The starting design is an antibody Fv modelled against a tail assembly chaperone from Caudoviricetes. Residues are numbered sequentially along each chain, without an antibody numbering scheme.

Target sequence: MGNVFTLDSVREEVEREFAPVTVDMAEGSVVLRNVLRVPKLRRDKVFKLIDELDAATKDADGKPIPEEDLGFEHMERTAGSAIELIRLVADSDKLAEILCAALEDDVALTLAVFGKWMEVTQPGEAERSQS

Starting design: VH: QITLKESGPTLVKPTQTLTLTCTFSGFLFALGVIQISWIRQPPGKALEWLASISGNDRKYNNPSLKSRLTVTKDTSKNQVVLTMTNMDPVDTATYYCARIFVFFAEPLFRAIWGQGTLVTVSS VL: DIQMTQSPSSLSTSVGDRVTITCRASQDIYNYLAWYQQKPGKAPKLLIYAASSLQSGVASRFSGSGSGTDFTFTISSLQPEDVATYFCQQNYEYPWTFGQGTKLEIK

Modelled complex:
């Protein structure tokens, strides 16, 4: 008897390691995939969005621009990019559009959902604090 | 699970060049918000940041050591390499590599360190 | 370069006591400050980031406060496993710099 495992058992292990964020709505639950579970073409766009957002919060020397100096216009731009990102990482385009419609009028809620996704999608961070 | 391990010589003579390798796993090193940083600690003294390289190849060097430091990456091997020239006994320290996540739009900072490697500079 | 000045340099106190350590930056670093714990022979462990945000998996007895130039790290009730050196680090400006550390011991 060799070392045999199923694709589903390996998939379950990967899903635990690279957990998604699930947003429950009356219309259904939309899954925002971990960035490592996003198909490469979409993942490349997600990486570009993240790096552009980070670059917008830094000066030429890589020093952060404090939040009070960035202003509300920056928050709105970040929220717009967050909505684009949500569409890229969601497991259902239909449910993603319902979620994004709810978020587009609420900058604070949009940034909260984006922040939660960013916090979770870092590979290994949530469960490996002592590595 | 994120891991980092420093490897290289433990004894170096004055004037020689030190080359240290950080071998990492458990994360994708492609984002600008992810850095591998080199930090050292002389025995009984404070930590000193040396250099960082980001997943999108931005490089940062401590200005006090700038001419002595080179940091490069080899993504095919999951490795980052620090080269430090003209070693001196005052450079005796434990050298760490660390994975740093830095995202200032939602001010987040995360650090996971390797175990470190002691490098002694002596005749 | 931004210098980080920490006090006290050492502290000896009893289990259950409240511990307070301070860190002062030589210029405004807003809230770009981290606190680390380091046990002998081990790598530093991040406890607090952004001056007051608790790292995941870190006990709630640890806390941080402050902004600008003056920062405080607190252990609300000292436990035996908290014997370590503690230090601050600013990540506002390169080069990132560290405090000299506070060695914490139990009487």
């Amino acid at each position: 008897m060799g070392n045999v495992f199923t694709l589903d058992s390996v998939r379950e292990e990967v899903e635990r390691e690279f957990a998604p964020v699930t947003v429950d709505m009356a219309e259904g639950s939309v899954v925002l995939r971990n960035v490592l579970r996003v198909p490469k073409l979409r993942r490349d766009k997600v990486f570009k969005l993240i790096d552009e957002l980070d670059a917008a919060t830094k000066d030429a020397d890589g020093k952060p621009i404090p939040e009070e100096d960035l202003g509300f216009e920056h928050m709105e731009r970040t929220a717009g990019s967050a909505i684009e990102l949500i569409r890229l990482v969601a497991d259902s385009d239909k449910l993603a559009e319902i979620l994004c419609a709810a978020l587009e009028d609420d900058v604070a809620l949009t940034l909260a959902v984006f922040g939660k996704w960013m916090e979770v999608t870092q590979p290994g961070e949530a469960e490996r604090s002592q590595s | 699970q994120i891991t980092l391990k420093e490897s290289g010589p433990t004894l170096v003579k004055p004037t020689q060049t030190l080359t240290l390798t950080c071998t990492f796993s458990g994360f994708l090193f492609a984002l600008g918000v992810i850095q591998i940083s080199w930090i050292r600690q002389p025995p009984g003294k404070a930590l000193e940041w040396l250099a960082s390289i980001s997943g999108n190849d931005r490089k940062y060097n401590n200005p006090s050591l700038k001419s002595r430091l080179t940091v490069t990456k080899d993504t095919s091997k999951n490795q980052v390499v620090l080269t430090m020239t003209n070693m001196d006994p005052v450079d005796t320290a434990t050298y760490y590599c660390a994975r740093i996540f830095v995202f200032f739009a939602e001010p987040l900072f995360r650090a996971i360190w390797g175990q470190g490697t002691l490098v002694t500079v002596s005749s | 370069d931004i210098q980080m000045t920490q006090s006290p340099s050492s502290l000896s106190t009893s289990v259950g006591d409240r511990v307070t350590i301070t860190c002062r930056a030589s210029q405004d670093i807003y809230n770009y400050l981290a606190w680390y714990q380091q046990k002998p022979g081990k790598a530093p462990k991040l406890l607090i980031y952004a001056a007051s945000s608790l790292q995941s998996g870190v006990a709630s007895r640890f806390s941080g406060s402050g902004s600008g130039t003056d920062f405080t790290f607190t252990i609300s009730s000292l436990q035996p496993e908290d014997v370590a050196t503690y230090f601050c680090q600013q990540n506002y400006e390169y080069p990132w710099t560290f405090g000299q550390g506070t060695k914490l011991e139990i009487k």

All structures and binding effects described here come from a prediction model, not from experiment.

The heavy chain sits mainly on helices. In CDR-H1, Leu28, Ala30, Leu31 and Val33 cover a hydrophobic patch formed by target Leu36, Phe47 and Ile50. In CDR-H3, Phe101 and Phe103 meet target Met118, while Arg99 and Arg110 form salt bridges with target glutamates. The light chain rests against the target loop carrying Lys63, Pro64 and Pro66. Each mutant is made from, and compared with, the best design so far, called the baseline.

## Heavy-chain Leu28 and Val33

Mutating heavy-chain leucine 28 to phenylalanine and valine 33 to isoleucine leaves predicted affinity about the same. Both larger CDR-H1 side chains keep their target partners: Leu36 and Phe47 for Phe28, Ile50 and Asp54 for Ile33. Phe28 adds a backbone hydrogen bond with target Gly124, without evident net benefit. The baseline stands.

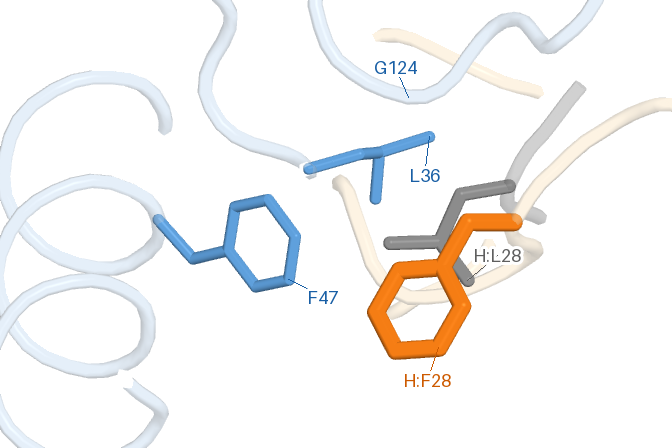
Heavy-chain leucine 28 to phenylalanine, with the old side chain gray, the new one orange, and target Leu36, Phe47 and Gly124 blue. Only one of the repeated predictions is pictured each time, with dashes for its possible hydrogen bonds; the text counts only contacts that most of the models share.

## Heavy-chain Phe104 and light-chain Tyr32

With heavy-chain phenylalanine 104 to methionine and light-chain tyrosine 32 to phenylalanine, the predicted effect is neutral. Met104 still lies against target Lys58 and Pro64, and its backbone gains a hydrogen bond to target Asp54. Phe32 preserves the contact with Pro64, suggesting that the tyrosine hydroxyl is dispensable. Neither mutation is kept.

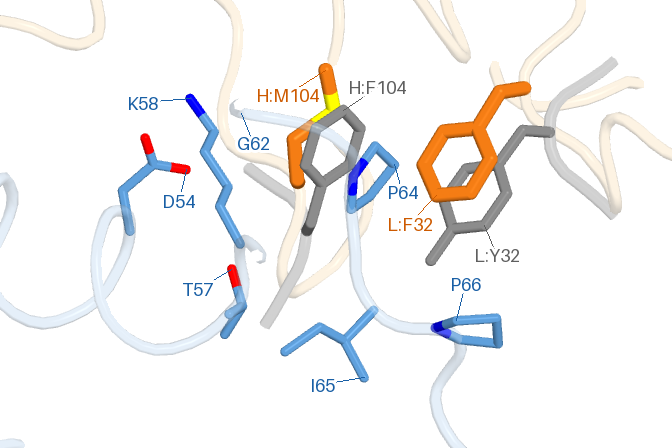
Heavy-chain phenylalanine 104 to methionine and light-chain tyrosine 32 to phenylalanine, beside target Asp54, Lys58 and Pro64.

## Heavy-chain Phe104 and Ala105

Changing heavy-chain phenylalanine 104 to proline and alanine 105 to glycine is predicted to weaken binding greatly. In the baseline, Phe104 contacts target Lys58 and Pro64, and Ala105 grazes target Thr57; the mutant cannot be placed reliably. Proline restricts the backbone and glycine loosens it, so either could distort CDR-H3.

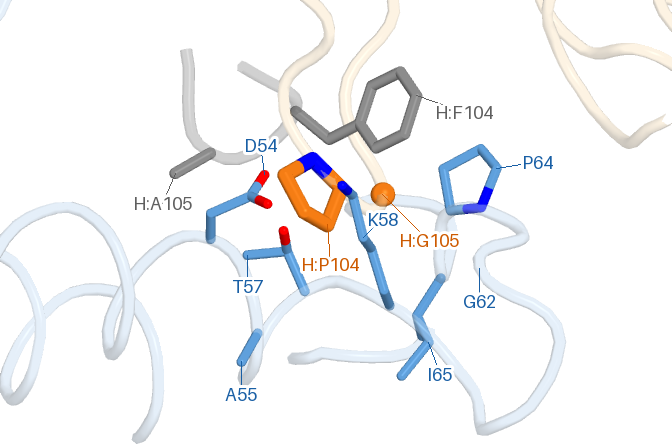
Heavy-chain phenylalanine 104 to proline and alanine 105 to glycine, overlaid on the baseline pose near target Thr57, Lys58 and Pro64.

## Light-chain Tyr32

Light-chain tyrosine 32 to lysine gives a much poorer predicted binder. The CDR-L1 ring that lies against target Pro64 is gone, and the model finds no convincing complex. Since phenylalanine is tolerated, the proline probably favors a flat aromatic partner over a flexible, charged one.

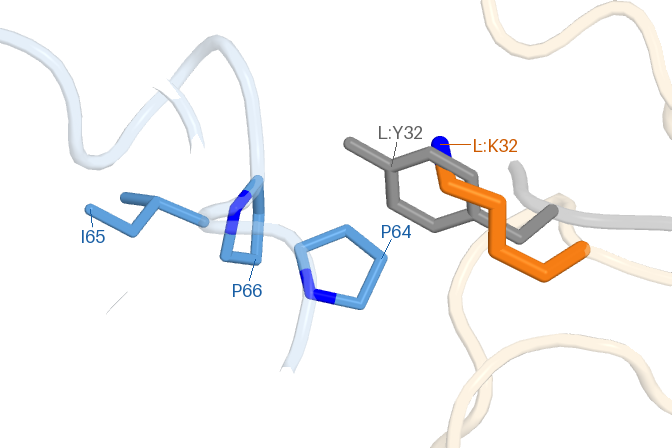
Light-chain tyrosine 32 to lysine, with target Pro64, Ile65 and Pro66.

## Heavy-chain Phe27 and light-chain Tyr92

On mutating heavy-chain phenylalanine 27 to leucine and light-chain tyrosine 92 to histidine, predicted affinity falls sharply. Tyr92 normally rests on target Lys63 and Pro64, whereas Phe27 has no consistent target contact and may instead support CDR-H1. The mutant's placement is uncertain, and either mutation could be responsible.

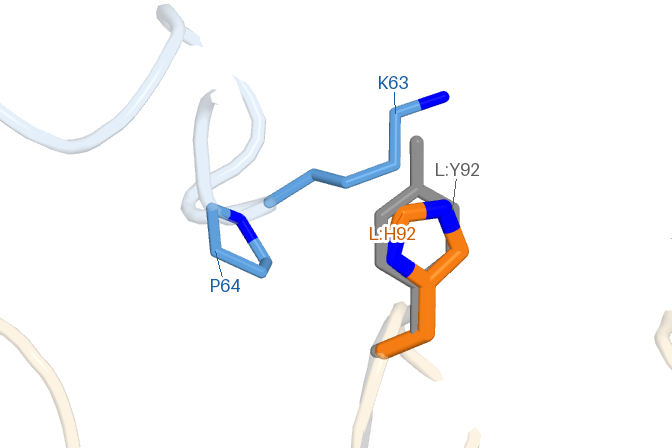
Light-chain tyrosine 92 to histidine, overlaid on the baseline pose beside target Lys63 and Pro64.

## Heavy-chain Glu106

Heavy-chain glutamate 106 to tyrosine is predicted to strengthen binding. The glutamate only brushes target Leu111 and Gly115, whereas the tyrosine settles against Gly115. Glycine leaves a helix surface exposed, and an aromatic ring plausibly covers it better than a carboxylate that prefers water. Although light-chain Tyr30 loses contact with target Glu68, this mutant becomes the baseline.

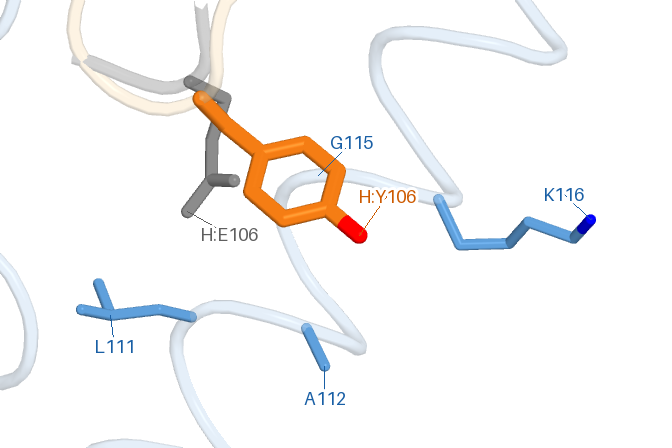
Heavy-chain glutamate 106 to tyrosine, with target Leu111 and Gly115.

## Heavy-chain Phe103

For heavy-chain phenylalanine 103 to arginine, the predicted effect is strongly negative. Phe103 sits among target Leu53, Asp54, Phe114 and Met118, bridging two helical segments. No dependable binding mode emerges with arginine, probably because burying a charge in this mostly nonpolar site costs more than pairing with Asp54 could repay.

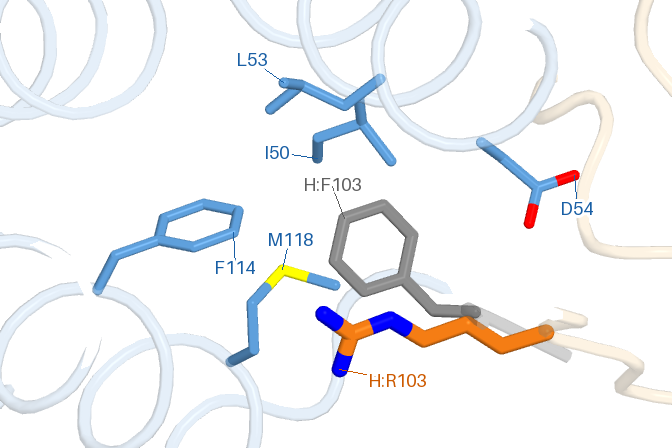
Heavy-chain phenylalanine 103 to arginine, among target Leu53, Asp54, Phe114 and Met118.

## Heavy-chain Gly32

With heavy-chain glycine 32 to histidine, predicted affinity is far lower. The glycine backbone hydrogen-bonds to target Asp51, an approach that may leave no room for a side chain. The mutant complex is too uncertain to confirm such crowding.

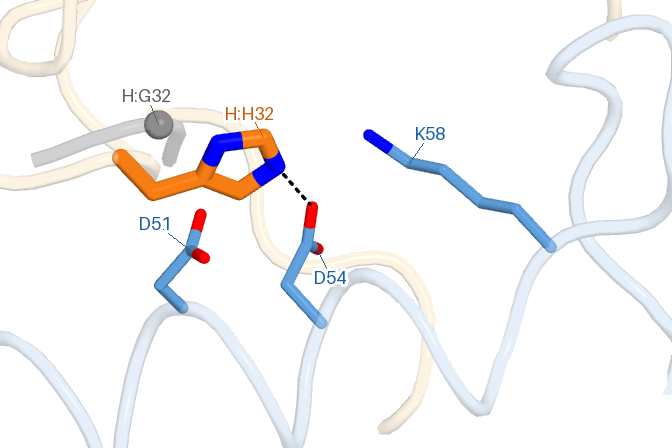
Heavy-chain glycine 32 to histidine, near target Asp51, Asp54 and Lys58.

## Alanine at heavy-chain position 31

Shortening heavy-chain leucine 31 to alanine yields a poorer predicted binder. Leucine reaches both Phe47 and Ile50 of the target, while alanine reaches only Phe47. The lost hydrophobic packing apparently outweighs a new hydrogen bond from the backbone of heavy-chain Phe104 to target Asp54.

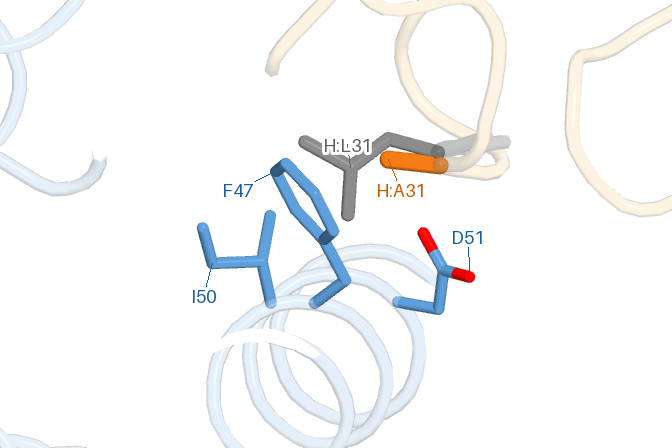
Heavy-chain leucine 31 to alanine, with target Phe47, Ile50 and Asp51.

## Heavy-chain Arg99

Heavy-chain arginine 99 to aspartate is predicted to weaken binding severely. In the baseline, Arg99 hydrogen-bonds to target Gln122; the mutant has no well-defined position on the target. Aspartate is probably too short to replace that bond, and it may also repel nearby target Glu125.

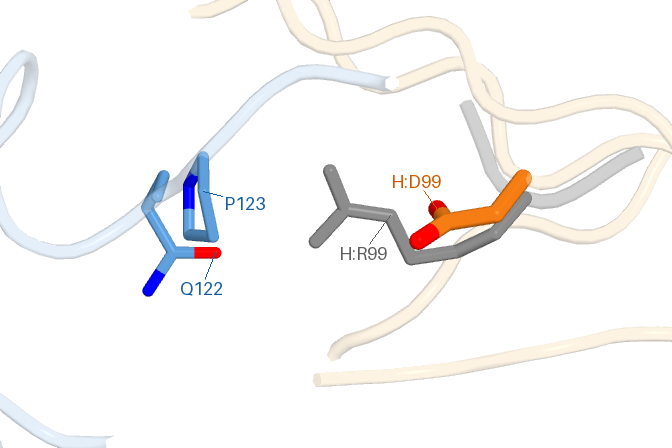
Heavy-chain arginine 99 to aspartate, overlaid on the baseline pose by target Gln122 and Pro123.

## Heavy-chain Arg110 and Ile112

When heavy-chain arginine 110 to aspartate is combined with isoleucine 112 to tyrosine, predicted affinity rises substantially. Arg110 hydrogen-bonds to the target backbone at Glu119 and Gln122. Asp110 instead bonds to Gln122 and forms a salt bridge with target Arg128, despite the like charge of target Glu125 nearby. Position 112 trades a glancing contact with Glu125 for equally light ones with target Arg128 and Ser129.

Elsewhere, heavy-chain Gln1 meets Ser129, and light-chain Tyr49 gains a hydrogen bond to Glu119. Closer engagement of the target's C-terminal region may explain the gain, though neither mutation is tested alone. Both enter the baseline.

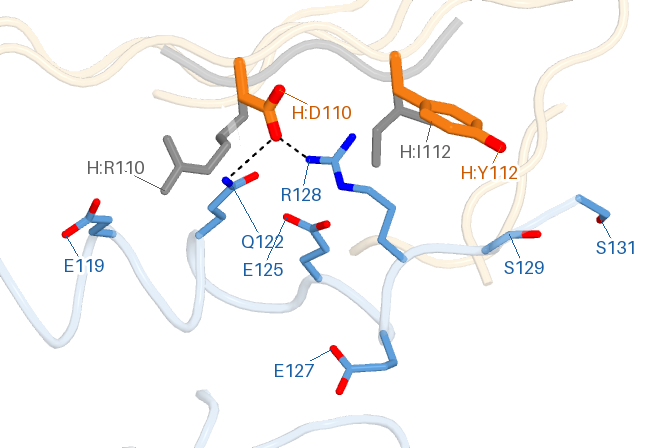
Heavy-chain arginine 110 to aspartate and isoleucine 112 to tyrosine, with target Glu119, Gln122, Glu125 and Arg128.

## Heavy-chain Asn56

Mutating heavy-chain asparagine 56 to lysine makes predicted affinity much lower. Either residue only skims target Asp51 from CDR-H2, so local contacts do not explain the result. Further away, heavy-chain Gln1, Ile2 and Gly26 lose their respective contacts with target Ser129, Glu125 and Ala126.

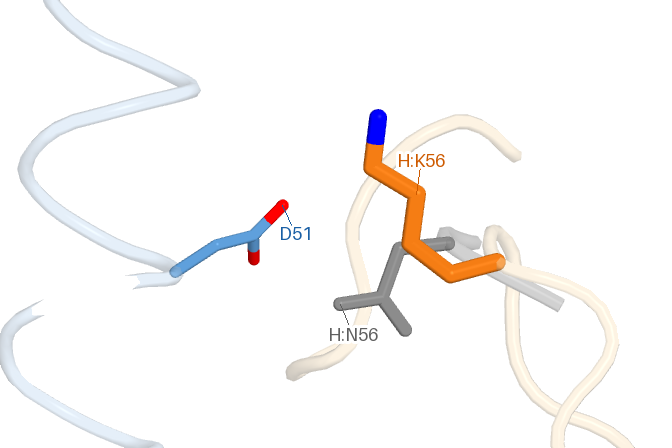
Heavy-chain asparagine 56 to lysine, beside target Asp51.

## Heavy-chain Leu108 and Ala111

Together, heavy-chain leucine 108 to arginine and alanine 111 to aspartate have a large negative predicted effect. Leu108 lies against target Met118 and Glu119, but Arg108 scarcely reaches Glu119, despite their opposite charges. Heavy-chain Arg99 and Phe101 also disengage from target Gln122. Lost nonpolar packing is a plausible cause, although position 111, which contacts the target consistently in neither form, could alter the loop's shape.

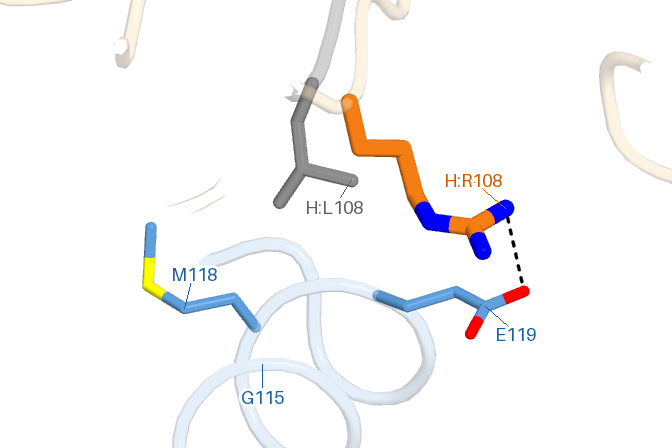
Heavy-chain leucine 108 to arginine, with target Gly115, Met118 and Glu119.

## Tryptophan at heavy-chain position 31

Enlarging heavy-chain leucine 31 to tryptophan produces a far poorer predicted binder. Tryptophan retains target Phe47 and Ile50 but loses Pro123, and heavy-chain Gly26 and Leu28 lose backbone hydrogen bonds with target Ala126 and Gly124. New contacts, including heavy-chain Phe27 against Pro123, do not compensate. Where alanine seems too small, tryptophan seems bulky enough to shift CDR-H1 against the target's C-terminal loop.

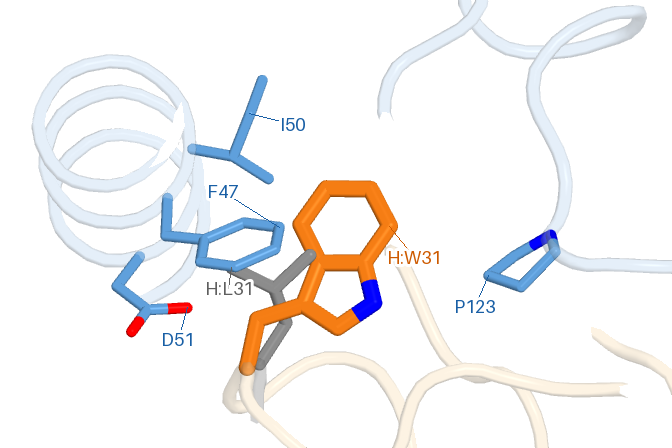
Heavy-chain leucine 31 to tryptophan, with target Phe47, Ile50 and Pro123.

## Heavy-chain Gly26 and Leu108

With heavy-chain glycine 26 to aspartate and leucine 108 to isoleucine, predicted affinity falls steeply. Asp26 lacks the glycine's backbone hydrogen bond with target Ala126, and Ile108 keeps target Glu119 but loses Met118. Heavy-chain Tyr106 also gives up a hydrogen bond to the backbone of target Leu111. Glycine's flexibility, leucine's shape or both may matter.

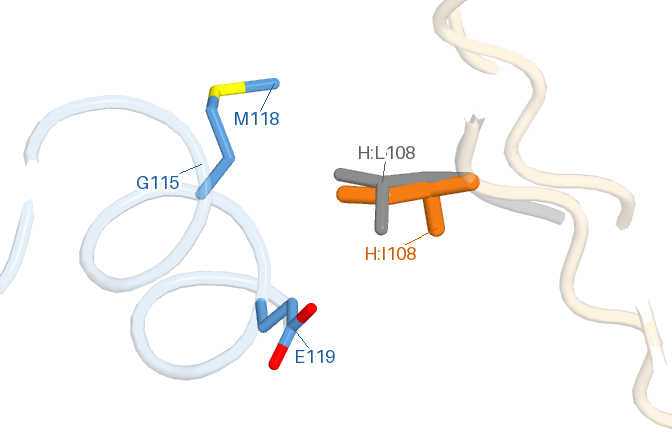
Heavy-chain leucine 108 to isoleucine, near target Gly115, Met118 and Glu119.

## Heavy-chain Leu31 and Phe104

Pairing heavy-chain leucine 31 to threonine with phenylalanine 104 to valine gives a better predicted binder. Thr31 loses target Pro123 but, unlike alanine, holds both Phe47 and Ile50. Val104 keeps target Lys58 and Pro64 and adds Thr57. Heavy-chain Leu28 and Val33 gain target Val35 and Met118 respectively, while heavy-chain Gln1 and light-chain Tyr30 lose contacts. The smaller side chains may allow closer seating, though their contributions cannot be separated. Both are carried forward.

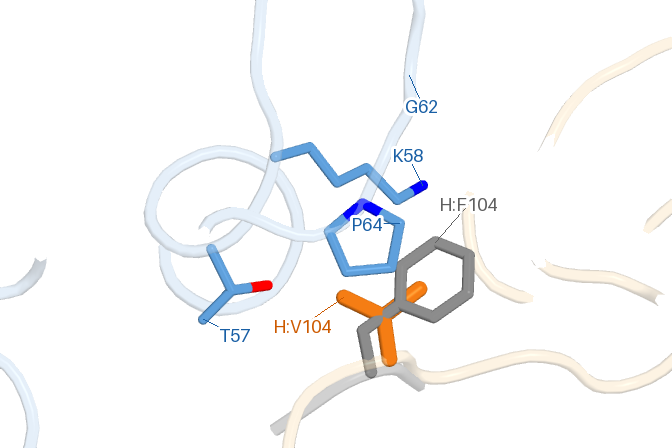
Heavy-chain phenylalanine 104 to valine, with target Thr57, Lys58 and Pro64.

## Heavy-chain Leu108 and light-chain Tyr92

Heavy-chain leucine 108 to methionine, with light-chain tyrosine 92 to aspartate, is predicted to weaken binding greatly. Met108 preserves the contacts with target Met118 and Glu119. Asp92 exchanges the tyrosine's packing against target Lys63 and Pro64 for a salt bridge with Lys63, perhaps a poor trade where water competes for charges. However, heavy-chain Gly26, Leu28 and Phe101 also lose contacts, and neither mutation can be singled out.

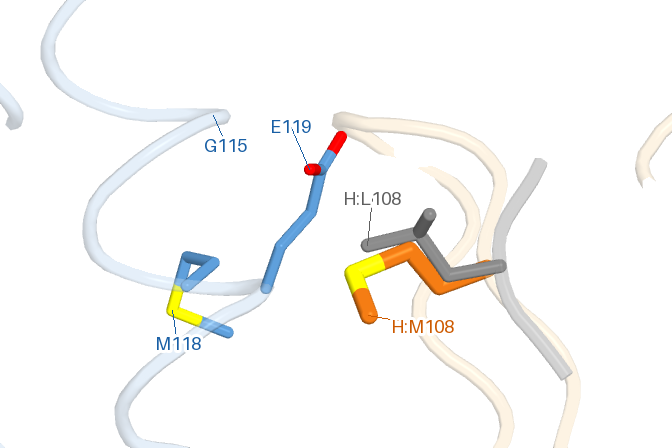
Heavy-chain leucine 108 to methionine, beside target Gly115, Met118 and Glu119.

## The resulting design

The best design overall carries heavy-chain Thr31, Val104, Tyr106, Asp110 and Tyr112. Its predicted affinity is far higher than that of the starting design, and its interface is modelled with confidence.

Final design: VH: QITLKESGPTLVKPTQTLTLTCTFSGFLFATGVIQISWIRQPPGKALEWLASISGNDRKYNNPSLKSRLTVTKDTSKNQVVLTMTNMDPVDTATYYCARIFVFVAYPLFDAYWGQGTLVTVSS VL: DIQMTQSPSSLSTSVGDRVTITCRASQDIYNYLAWYQQKPGKAPKLLIYAASSLQSGVASRFSGSGSGTDFTFTISSLQPEDVATYFCQQNYEYPWTFGQGTKLEIK

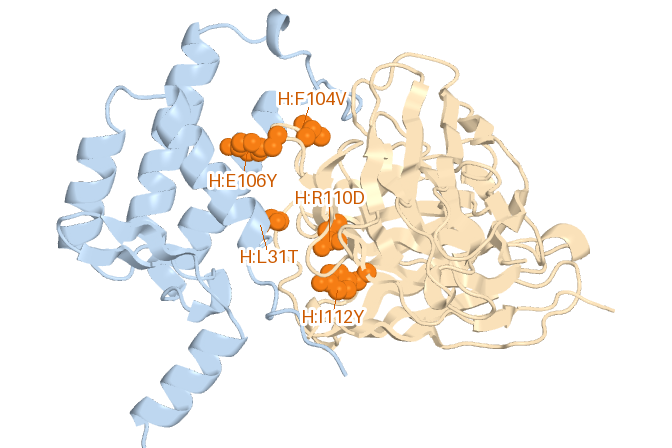
The whole final complex, with the target pale blue, the binder pale orange, and side chains that differ from the start as orange spheres.

Against the target's helices, the predictions favor well-fitted, mostly hydrophobic heavy-chain residues: Phe101, Phe103 and Leu108 around target Met118, Tyr106 over target Gly115, and Leu28 with a medium-sized residue 31 on target Phe47. Position 104 accepts phenylalanine, methionine or valine in the combinations tried.

The target's C-terminal loop appears to want polar partners, with heavy-chain Arg99, Asp110 and Tyr112 engaging target Gln122, Glu125 and Arg128, supported by backbone hydrogen bonds from heavy-chain Gly26 and Leu28. Target Pro64 is best matched by aromatic rings, namely light-chain Tyr92 and either tyrosine or phenylalanine at light-chain position 32.

The predictions disfavor charges in place of these packing residues, aspartate at heavy-chain 99, lysine at heavy-chain 56, and extremes of size at heavy-chain 31. They also favor preserving loop geometry by keeping heavy-chain Gly26 and Gly32 and avoiding the proline–glycine pair at heavy-chain positions 104 and 105.